The target is a bacterial DUF86 domain-containing protein: MPRNEDAIRLRHMLEAARAARGYVGSKTREDFFKDNQCRDAVVRCIEVIGEAASRLSQECQTEFPQIPWKNIISMRNRLIHAYYDINIDTVWSTVTEDLPPLITELEKIL
The starting design is an antibody Fv with a heavy and a light chain, each numbered sequentially from its first residue: VH: EVQLLESGGGLVQPGGSLRLSCAASGFTRSILSSSWVRQAPGKGLEWVSAILESAGFIYYADSVKGRFTISRDNSKNTLYLQMNSLRAEDTAVYYCAKKVDRIYYWGQGTLVTVSS VL: DIQMTQSPSSLSASVGDRVTITCRASQSIGTKLNWYQQKPGKAPKLLIYAASSLQSGVPSRFSGSGSGTDFTLTISSLQPEDFATYYCQQSASYPIMTFGQGTKVEIK

The two are predicted to dock like this:
């Protein structure tokens, strides 16, 4: 059982991941590439996920090693190009490939 | 040209270990996941393990959990399967499969035989 | 866990026959079902994805149908190169790949 502080952070991650998935909905990749508002909302959710994960105790991260914590914490950093521009392809792959398994694992914990 | 080449198969006694490798080349688009699928002689396909390439989530079939370890070395474009505590029922051809978009690319397999 | 059951396990057919293979999932998987062909000593080859979509380069005599729990692969006129084993595979729990037991199509 996670401690109360860690449980709060895990719930924030889960809620943000679900929100990001909801914003994408049934959009195709082409739809997503044209929708600046959706992309910005998804990026914000990814920032919330990374920040909440970074505040988890080392004990919590060690207890749930099936989550690749280093990659989850750095998720936002992978979205930014060297010139601080958003990589739309990486946002798309993060929300479509990384968030579903993250949600699944968080649901098992909580 | 996309190519996957498995290696490391062979004959091993029960309780022994082997490490399988899958060298990848020719991929021009991002690999979404990498998987091991096995097929016992005369039997069907059985999924063994997978790694999601972006975040690194790892999955195992119940039959191998705790005994097999999937890993990768992205600098060498190589996927690994460390197989420990091998049993006779692990005897199979082991395929490497990698997903790009909706397509799995498959290697030709490497045979693992576990017998006395 | 999602279980996939194929029927029949084997069948004998002649060139030109219509062949039907069925696959049942233990729970709804929507249209997240693939069909593969495998010849002896070779890796599986994708035929149909998303239950009914024909993969590029696959002859039009192959077709897939179904959704939810019941799925069908049809070969409208069997050709000599179609004698092989066919597998359904669910992708609803991707990256987990659950295969049916296979259907061996043999020459009569």
């Amino acid at each position: 059982m996670p401690r109360n502080e860690d449980a709060i952070r895990l719930r924030h991650m889960l809620e943000a991941a679900r929100a990001a998935r909801g914003y994408v909905g049934s959009k195709t990749r082409e739809d997503f590439f044209k929708d600046n508002q959706c992309r910005d909302a998804v990026v914000r959710c990814i920032e919330v996920i990374g920040e909440a994960a970074s505040r988890l105790s080392q004990e919590c991260q060690t207890e749930f090693p099936q989550i690749p914590w280093k990659n989850i914490i750095s998720m936002r950093n992978r979205l930014i190009h060297a010139y601080y521009d958003i990589n739309i392809d990486t946002v798309w792959s993060t929300v479509t490939e990384d968030l579903p398994p993250l949600i699944t694992e968080l649901e098992k914990i909580l | 040209e996309v190519q996957l080449l498995e290696s490391g198969g062979g004959l091993v006694q029960p309780g022994g270990s082997l490490r399988l490798s899958c060298a990848a080349s020719g991929f021009t688009r991002s690999i979404l996941s990498s998987s091991w699928v096995r097929q016992a002689p005369g039997k069907g396909l059985e999924w063994v393990s997978a790694i999601l390439e972006s975040a690194g989530f790892i999955y195992y079939a119940d039959s191998v959990k705790g005994r097999f370890t999937i890993s990768r070395d992205n600098s060498k474009n190589t996927l690994y399967l460390q197989m420990n505590s091998l049993r006779a029922e692990d005897t199979a051809v082991y395929y490497c499969a990698k997903k790009v978009d909706r397509i799995y690319y498959w290697g030709q397999g490497t045979l693992v035989t576990v017998s006395s | 866990d999602i279980q996939m059951t194929q029927s029949p396990s084997s069948l004998s057919a002649s060139v030109g026959d219509r062949v039907t293979i069925t696959c049942r999932a233990s729970q709804s998987i929507g249209t997240k079902l693939n069909w593969y062909q495998q010849k002896p000593g070779k890796a599986p080859k994708l035929l149909i994805y998303a239950a009914s979509s024909l993969q590029s380069g696959v002859p039009s005599r192959f077709s897939g149908s179904g959704s939810g729990t019941d799925f069908t692969l049809t070969i409208s006129s069997l050709q000599p190169e179609d004698f092989a084993t066919y597998y359904c595979q669910q992708s609803a729990s991707y990256p987990i790949m659950t295969f049916g037991q296979g259907t061996k199509v043999e020459i009569k």

Everything below, structures and outcomes alike, comes from computation; nothing has been measured at the bench, so every effect on binding is a model's prediction.

The first mutant carries a single substitution in CDR-H2, heavy-chain serine 54 to alanine. It ranks far lower than the starting design, which therefore stays the best design so far. In the starting design, Ser54 hydrogen-bonds to the target's Asp98. Alanine is similar in size but has no hydroxyl, so it cannot make that bond with its side chain, and the model no longer settles on a dependable placement for the residue. The likely reason for the drop is the lost polar group.

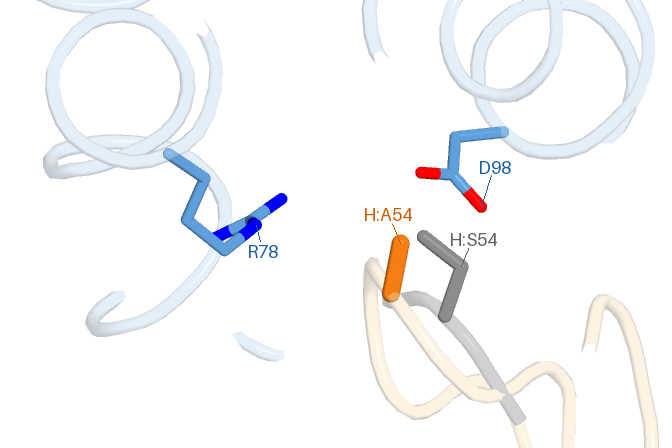
Heavy-chain serine 54 to alanine, with the old side chain in gray, the new one in orange, and the target's Arg78 and Asp98 in blue. These views use one predicted model apiece and draw its polar contacts as dashes; the text counts only contacts that most of the models share.

Next door in CDR-H2, the second mutant changes heavy-chain alanine 55 to phenylalanine. The modelled interface improves by a large margin, and this mutant becomes the best design so far. Ala55 already uses its backbone to hydrogen-bond to the target's Asn71 and Asp98, and Phe55 keeps both bonds. What changes is the side chain: alanine touches only Asp98, whereas the phenylalanine ring packs against Ile72, Met75, Thr94, Asp98 and Leu99. A large nonpolar ring probably suits this mostly nonpolar patch. Nearby, heavy-chain Ser54 now hydrogen-bonds to the target's Thr94 instead of Asp98.

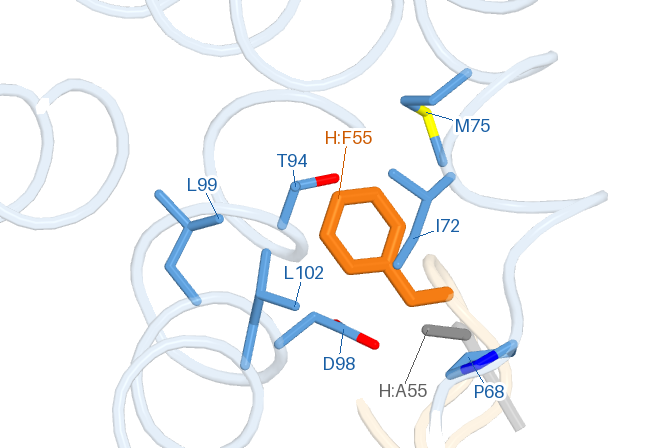
Heavy-chain alanine 55 to phenylalanine, drawn with the target's Pro68, Ile72, Met75, Thr94, Asp98, Leu99 and Leu102.

The third mutant makes two light-chain substitutions, threonine 31 to serine in CDR-L1 and tyrosine 94 to asparagine in CDR-L3. Together they are favored by the calculation, and both are carried forward. Residue 31 has no steady contact with the target before or after. Tyr94 packs against the target's Glu97 and hydrogen-bonds to it; Asn94 keeps the hydrogen bond without the packing. Meanwhile heavy-chain Lys99 gains a salt bridge with the same glutamate. The smaller asparagine may leave more room around Glu97, but the pair was not split, so neither substitution can be credited alone.

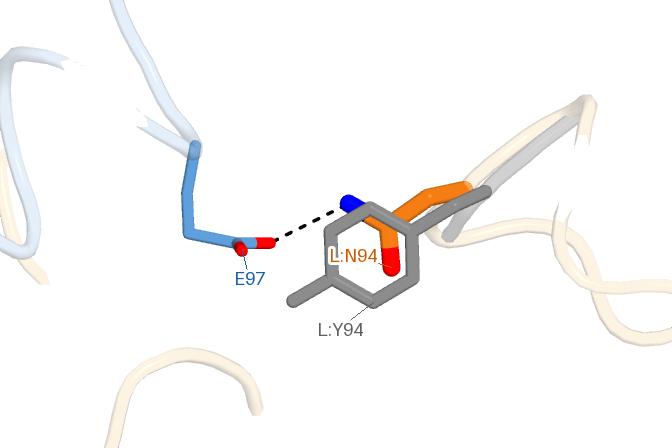
Light-chain tyrosine 94 to asparagine, beside the target's Glu97.

In CDR-H1, the next mutant changes heavy-chain isoleucine 31 to alanine. Its predicted affinity is essentially unchanged, so the substitution is not kept. Ile31 only grazes the target's Ser93, and Ala31 does the same; trimming a side chain that does so little plausibly costs little. Contacts shift elsewhere: Ser30 trades its packing on the target's Asp89 for a hydrogen bond to Asn87, and Leu52 now packs on Glu97, while Lys99 loses its salt bridge to that glutamate and Ser54 its packing on Asp98.

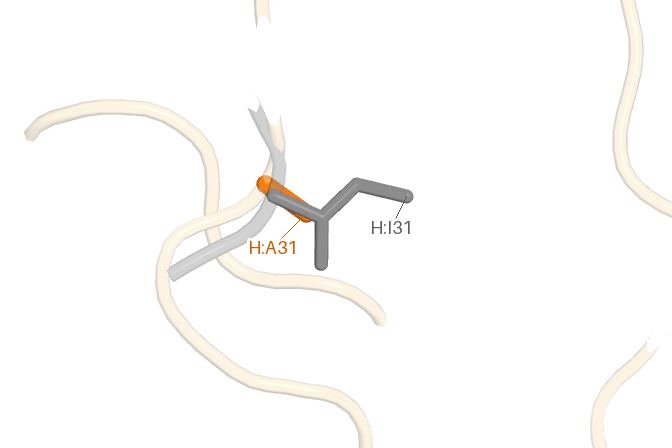
Heavy-chain isoleucine 31 to alanine, where no target residue lies close enough to be drawn.

Two heavy-chain serines change together in the following mutant: serine 30 to arginine in CDR-H1 and serine 54 to arginine in CDR-H2. It underperforms badly in silico, and the best design so far stands. Before the change, Ser30 packs against the target's Asp89, while Ser54 hydrogen-bonds to Ser93 and Thr94 and packs on Thr94 and Asp98. Neither arginine is placed with confidence. One likely problem is size, since long side chains replace small ones in close contact with the target, but the pair does not show which position matters more.

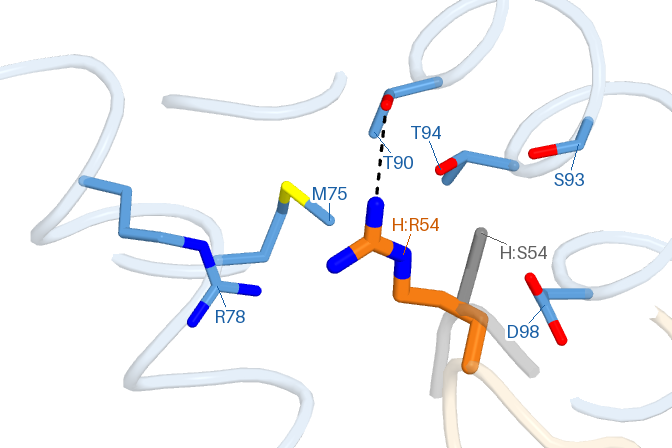
Heavy-chain serine 54 to arginine, with the target's Met75, Arg78, Thr90, Ser93, Thr94 and Asp98.

Another CDR-H2 pair comes next, heavy-chain glutamate 53 to aspartate and tyrosine 59 to leucine. The calculation disfavors the mutant, and neither substitution is retained. Glu53 and Tyr59 make only marginal contact with the target, at Asp98 and Pro101 respectively, and their replacements make no steady contact at all. Ser54 also stops packing on Asp98. These are small changes, and they do not clearly explain the result.

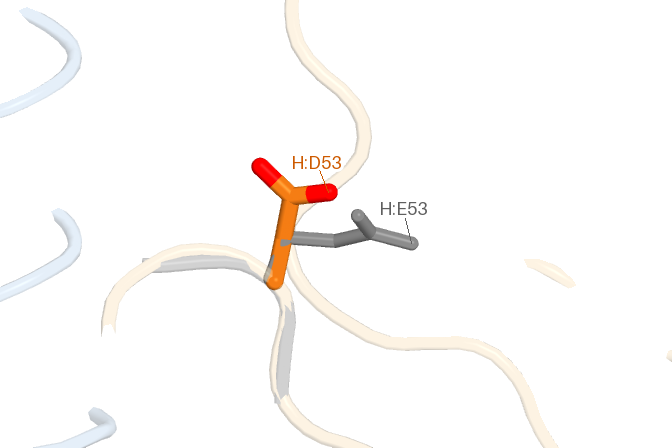
Heavy-chain glutamate 53 to aspartate, where no target residue lies close enough to be drawn.

The two serines are then revisited with different side chains, heavy-chain serine 30 to aspartate and serine 54 to glycine. The mutant ranks lower, so the best design so far keeps both serines. Asp30 actually gains contacts: it still packs against the target's Asp89 and now hydrogen-bonds to Thr90, both to its backbone and to its side chain. Gly54 loses the serine's bonds to Ser93 and Thr94, leaving a backbone hydrogen bond to Asp98. Lys99 also loses its salt bridge with Glu97. The missing hydroxyl at 54 may outweigh the gains at 30, though the pair cannot prove it.

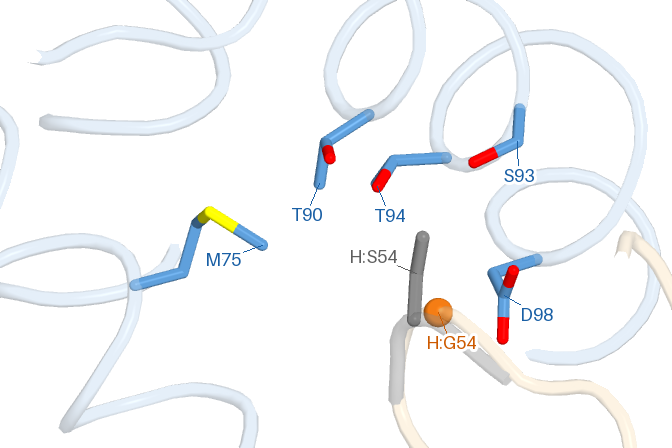
Heavy-chain serine 54 to glycine, with the target's Met75, Thr90, Ser93, Thr94 and Asp98.

Now heavy-chain serine 30 changes alone, to glycine. Predicted affinity increases, and this mutant becomes the best design so far. Ser30 had packed its side chain against the target's Asp89; Gly30, with no side chain, reaches the same aspartate through a backbone hydrogen bond. The small size of glycine probably lets the backbone come close enough. Because this is a single substitution, the gain can be assigned to it.

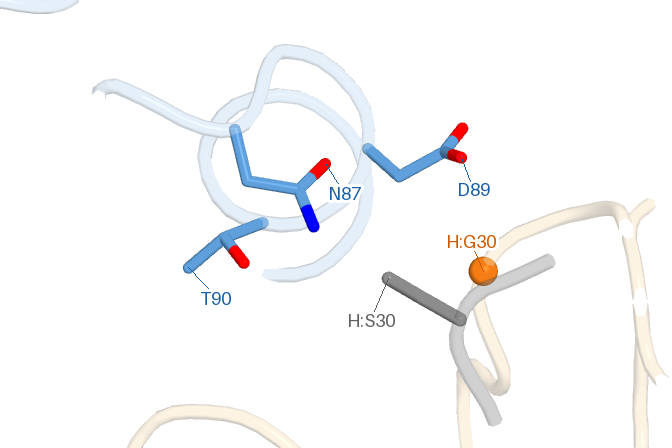
Heavy-chain serine 30 to glycine, near the target's Asn87, Asp89 and Thr90.

Adjacent CDR-H2 residues change together in the next mutant, heavy-chain serine 54 to glutamate and phenylalanine 55 to glycine. The modelled interface deteriorates severely, and the mutant is set aside. In the best design so far, Ser54 hydrogen-bonds to the target's Ser93 and Thr94 and to the backbone of Thr90 and Thr94, while Phe55 fills the patch around Ile72, Met75 and Leu99. After the change, neither residue has a dependable placement. Loss of the ring's nonpolar surface is a likely contributor, but the share due to glutamate remains unknown.

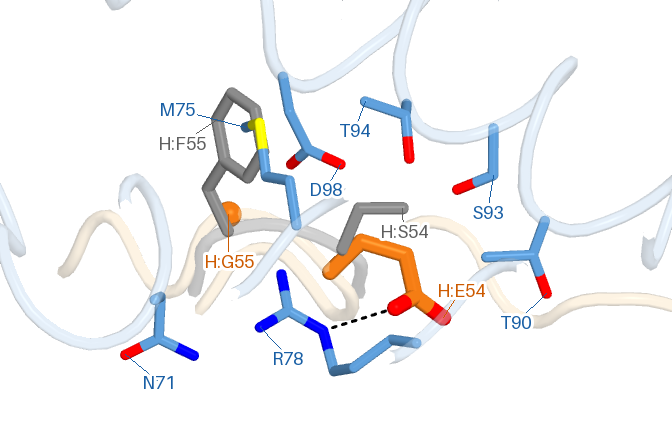
Heavy-chain serine 54 to glutamate and phenylalanine 55 to glycine, with the target's Asn71, Met75, Arg78, Thr90, Ser93, Thr94 and Asp98.

Arginine returns at position 54, this time with heavy-chain tyrosine 59 to methionine. This mutant, too, ranks far lower than the best design so far, which is unchanged. Arg54 is now placed, packing on the target's Thr90 and Asp98 and hydrogen-bonding to Ser93, but it lacks the serine's contacts with Thr94. Met59 does pack on Pro101, which Tyr59 scarcely reached. Gly30 loses its backbone bond to Asp89. Arginine may simply be too large to replace the serine's compact set of bonds, although the methionine's effect is not isolated.

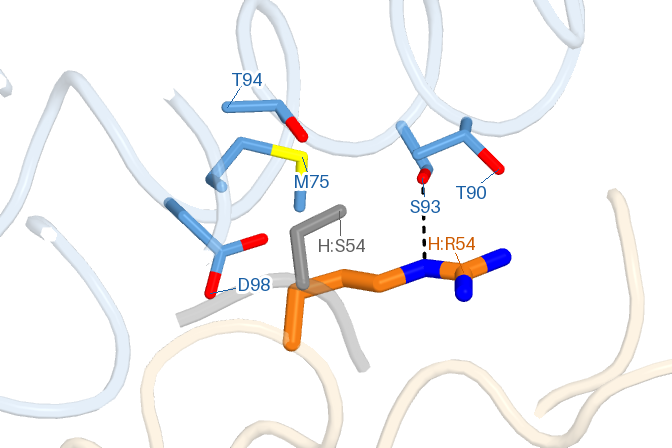
Heavy-chain serine 54 to arginine, with the target's Met75, Thr90, Ser93, Thr94 and Asp98.

In CDR-H1, heavy-chain leucine 32 becomes lysine. The calculation sees no real difference, and leucine stays. Leu32 packs on the target's Ser93 and Glu97. Lys32 still packs on Glu97 and adds a salt bridge to it, as opposite charges should allow, but it gives up Ser93, and Ser54 loses its hydrogen bond to that same serine. The gain and the losses may roughly cancel.

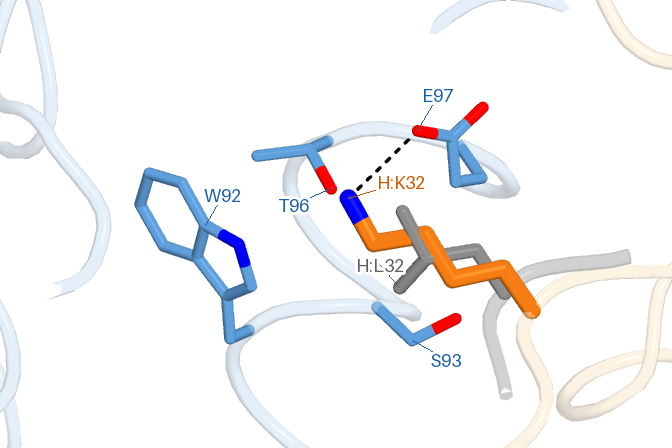
Heavy-chain leucine 32 to lysine, with the target's Trp92, Ser93, Thr96 and Glu97.

Position 55 is tested again, with heavy-chain phenylalanine 55 changed to leucine. Predicted affinity decreases, and phenylalanine is retained. Leu55 keeps the backbone hydrogen bonds to the target's Asn71 and Asp98 and still packs on Ile72, Met75, Thr94 and Asp98, but it no longer touches Leu99. Ser54 also loses its bond to Ser93. Leucine is nonpolar too, so the likely shortfall is its smaller, non-aromatic side chain.

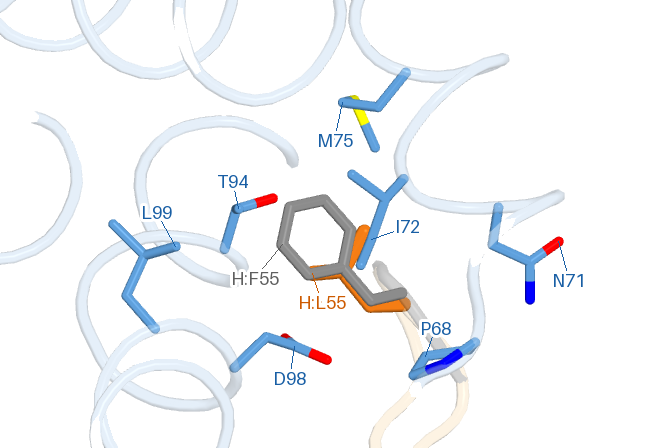
Heavy-chain phenylalanine 55 to leucine, with the target's Pro68, Asn71, Ile72, Met75, Thr94, Asp98 and Leu99.

Also in CDR-H2, heavy-chain leucine 52 is cut back to alanine. The mutant underperforms the best design so far in silico and is not adopted. Leu52 packs on the target's Asp98; Ala52 packs on Glu97 instead. New hydrogen bonds appear, from Ser33 to Glu97 and from Glu53 to Thr90 and Ser93, yet Gly30 loses its bond to Asp89 and Leu32 its packing on Ser93. The reduced nonpolar bulk at 52 may cost more than the new polar contacts return.

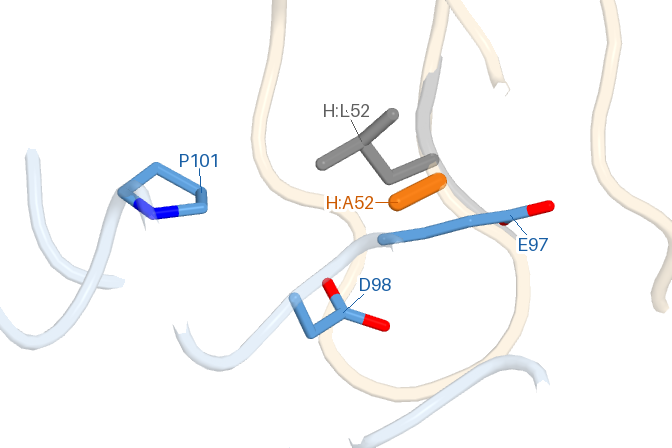
Heavy-chain leucine 52 to alanine, with the target's Glu97, Asp98 and Pro101.

The next mutant pairs heavy-chain leucine 32 to isoleucine, in CDR-H1, with arginine 102 to histidine, in CDR-H3. It outperforms its parent in silico, and both substitutions are carried forward. Ile32 packs on the target's Ser93 and Glu97 just as Leu32 did, and residue 102 has no steady contact either way. The visible change is at heavy-chain Arg29, which now packs on the target's Asp85 and Asp89 and forms a salt bridge with Asp89, while Lys99 loses its own with Glu97. The new charge pairing may help, but the contacts do not show which substitution brings it about.

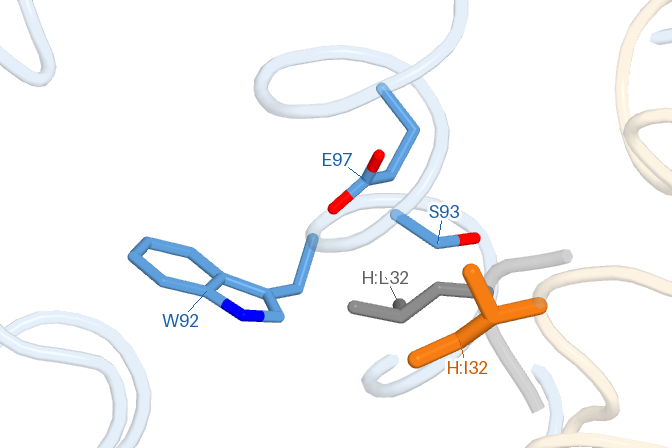
Heavy-chain leucine 32 to isoleucine, with the target's Trp92, Ser93 and Glu97.

Finally, heavy-chain phenylalanine 57 in CDR-H2 changes to glutamine. The calculation strongly disfavors it, and phenylalanine remains. Phe57 packs on the target's Pro68, Pro101 and Leu102. Gln57 makes only glancing contact with Gln66, Pro68, Pro101 and Glu105, and Arg29 loses its packing on Asp85. A polar side chain is probably a poor match for this nonpolar surface.

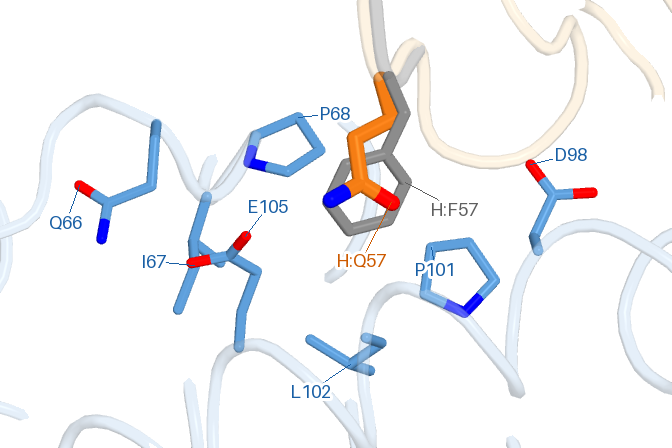
Heavy-chain phenylalanine 57 to glutamine, with the target's Gln66, Ile67, Pro68, Asp98, Pro101, Leu102 and Glu105.

The overall best is therefore the mutant with isoleucine 32 and histidine 102, which also carries glycine 30 and phenylalanine 55 in the heavy chain and serine 31 and asparagine 94 in the light chain. It ranks far higher than the starting design, and its interface is modelled with confidence: VH: EVQLLESGGGLVQPGGSLRLSCAASGFTRGIISSSWVRQAPGKGLEWVSAILESFGFIYYADSVKGRFTISRDNSKNTLYLQMNSLRAEDTAVYYCAKKVDHIYYWGQGTLVTVSS VL: DIQMTQSPSSLSASVGDRVTITCRASQSIGSKLNWYQQKPGKAPKLLIYAASSLQSGVPSRFSGSGSGTDFTLTISSLQPEDFATYYCQQSASNPIMTFGQGTKVEIK

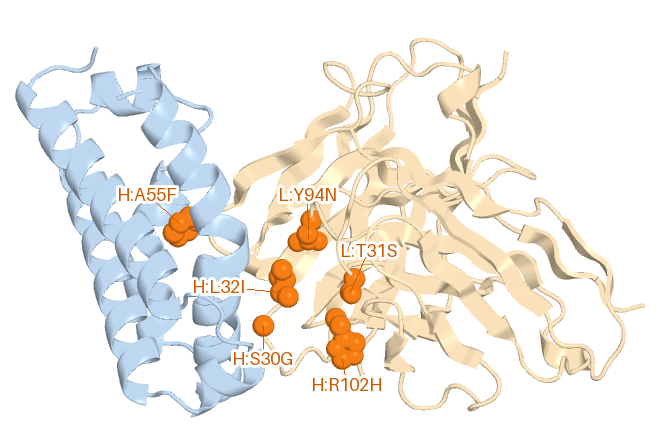
The whole final complex, with the target in pale blue, the binder in pale orange, and the side chains that differ from the start as orange spheres.

Taken together, the predictions favor a binder that meets this target mainly through heavy-chain CDR-H2. Position 55 wants a large aromatic side chain against Ile72, Met75 and Leu99: phenylalanine beats both alanine and leucine. Position 57 also favors an aromatic, nonpolar residue over glutamine, against Pro68, Pro101 and Leu102. Between them, position 54 favors a small side chain with a hydroxyl. Alanine alone fails there, and glycine, glutamate and arginine all appear in disfavored mutants, though always alongside another substitution. Leucine at 52 is preferred to alanine.

In CDR-H1, glycine at 30 is favored over serine, while aspartate and arginine there were tried only in disfavored pairs. Position 32 is more tolerant, with leucine and lysine predicted to be about equal; isoleucine appears in a favored pair. The target's acidic residues, Asp85, Asp89 and Glu97, offer partners for positive charge or hydrogen bonds, as heavy-chain Arg29 and light-chain Asn94 show, but how much each adds is not isolated. The clearest things to avoid are losing the hydroxyl at 54, shrinking the side chain at 55, and putting a polar one at 57.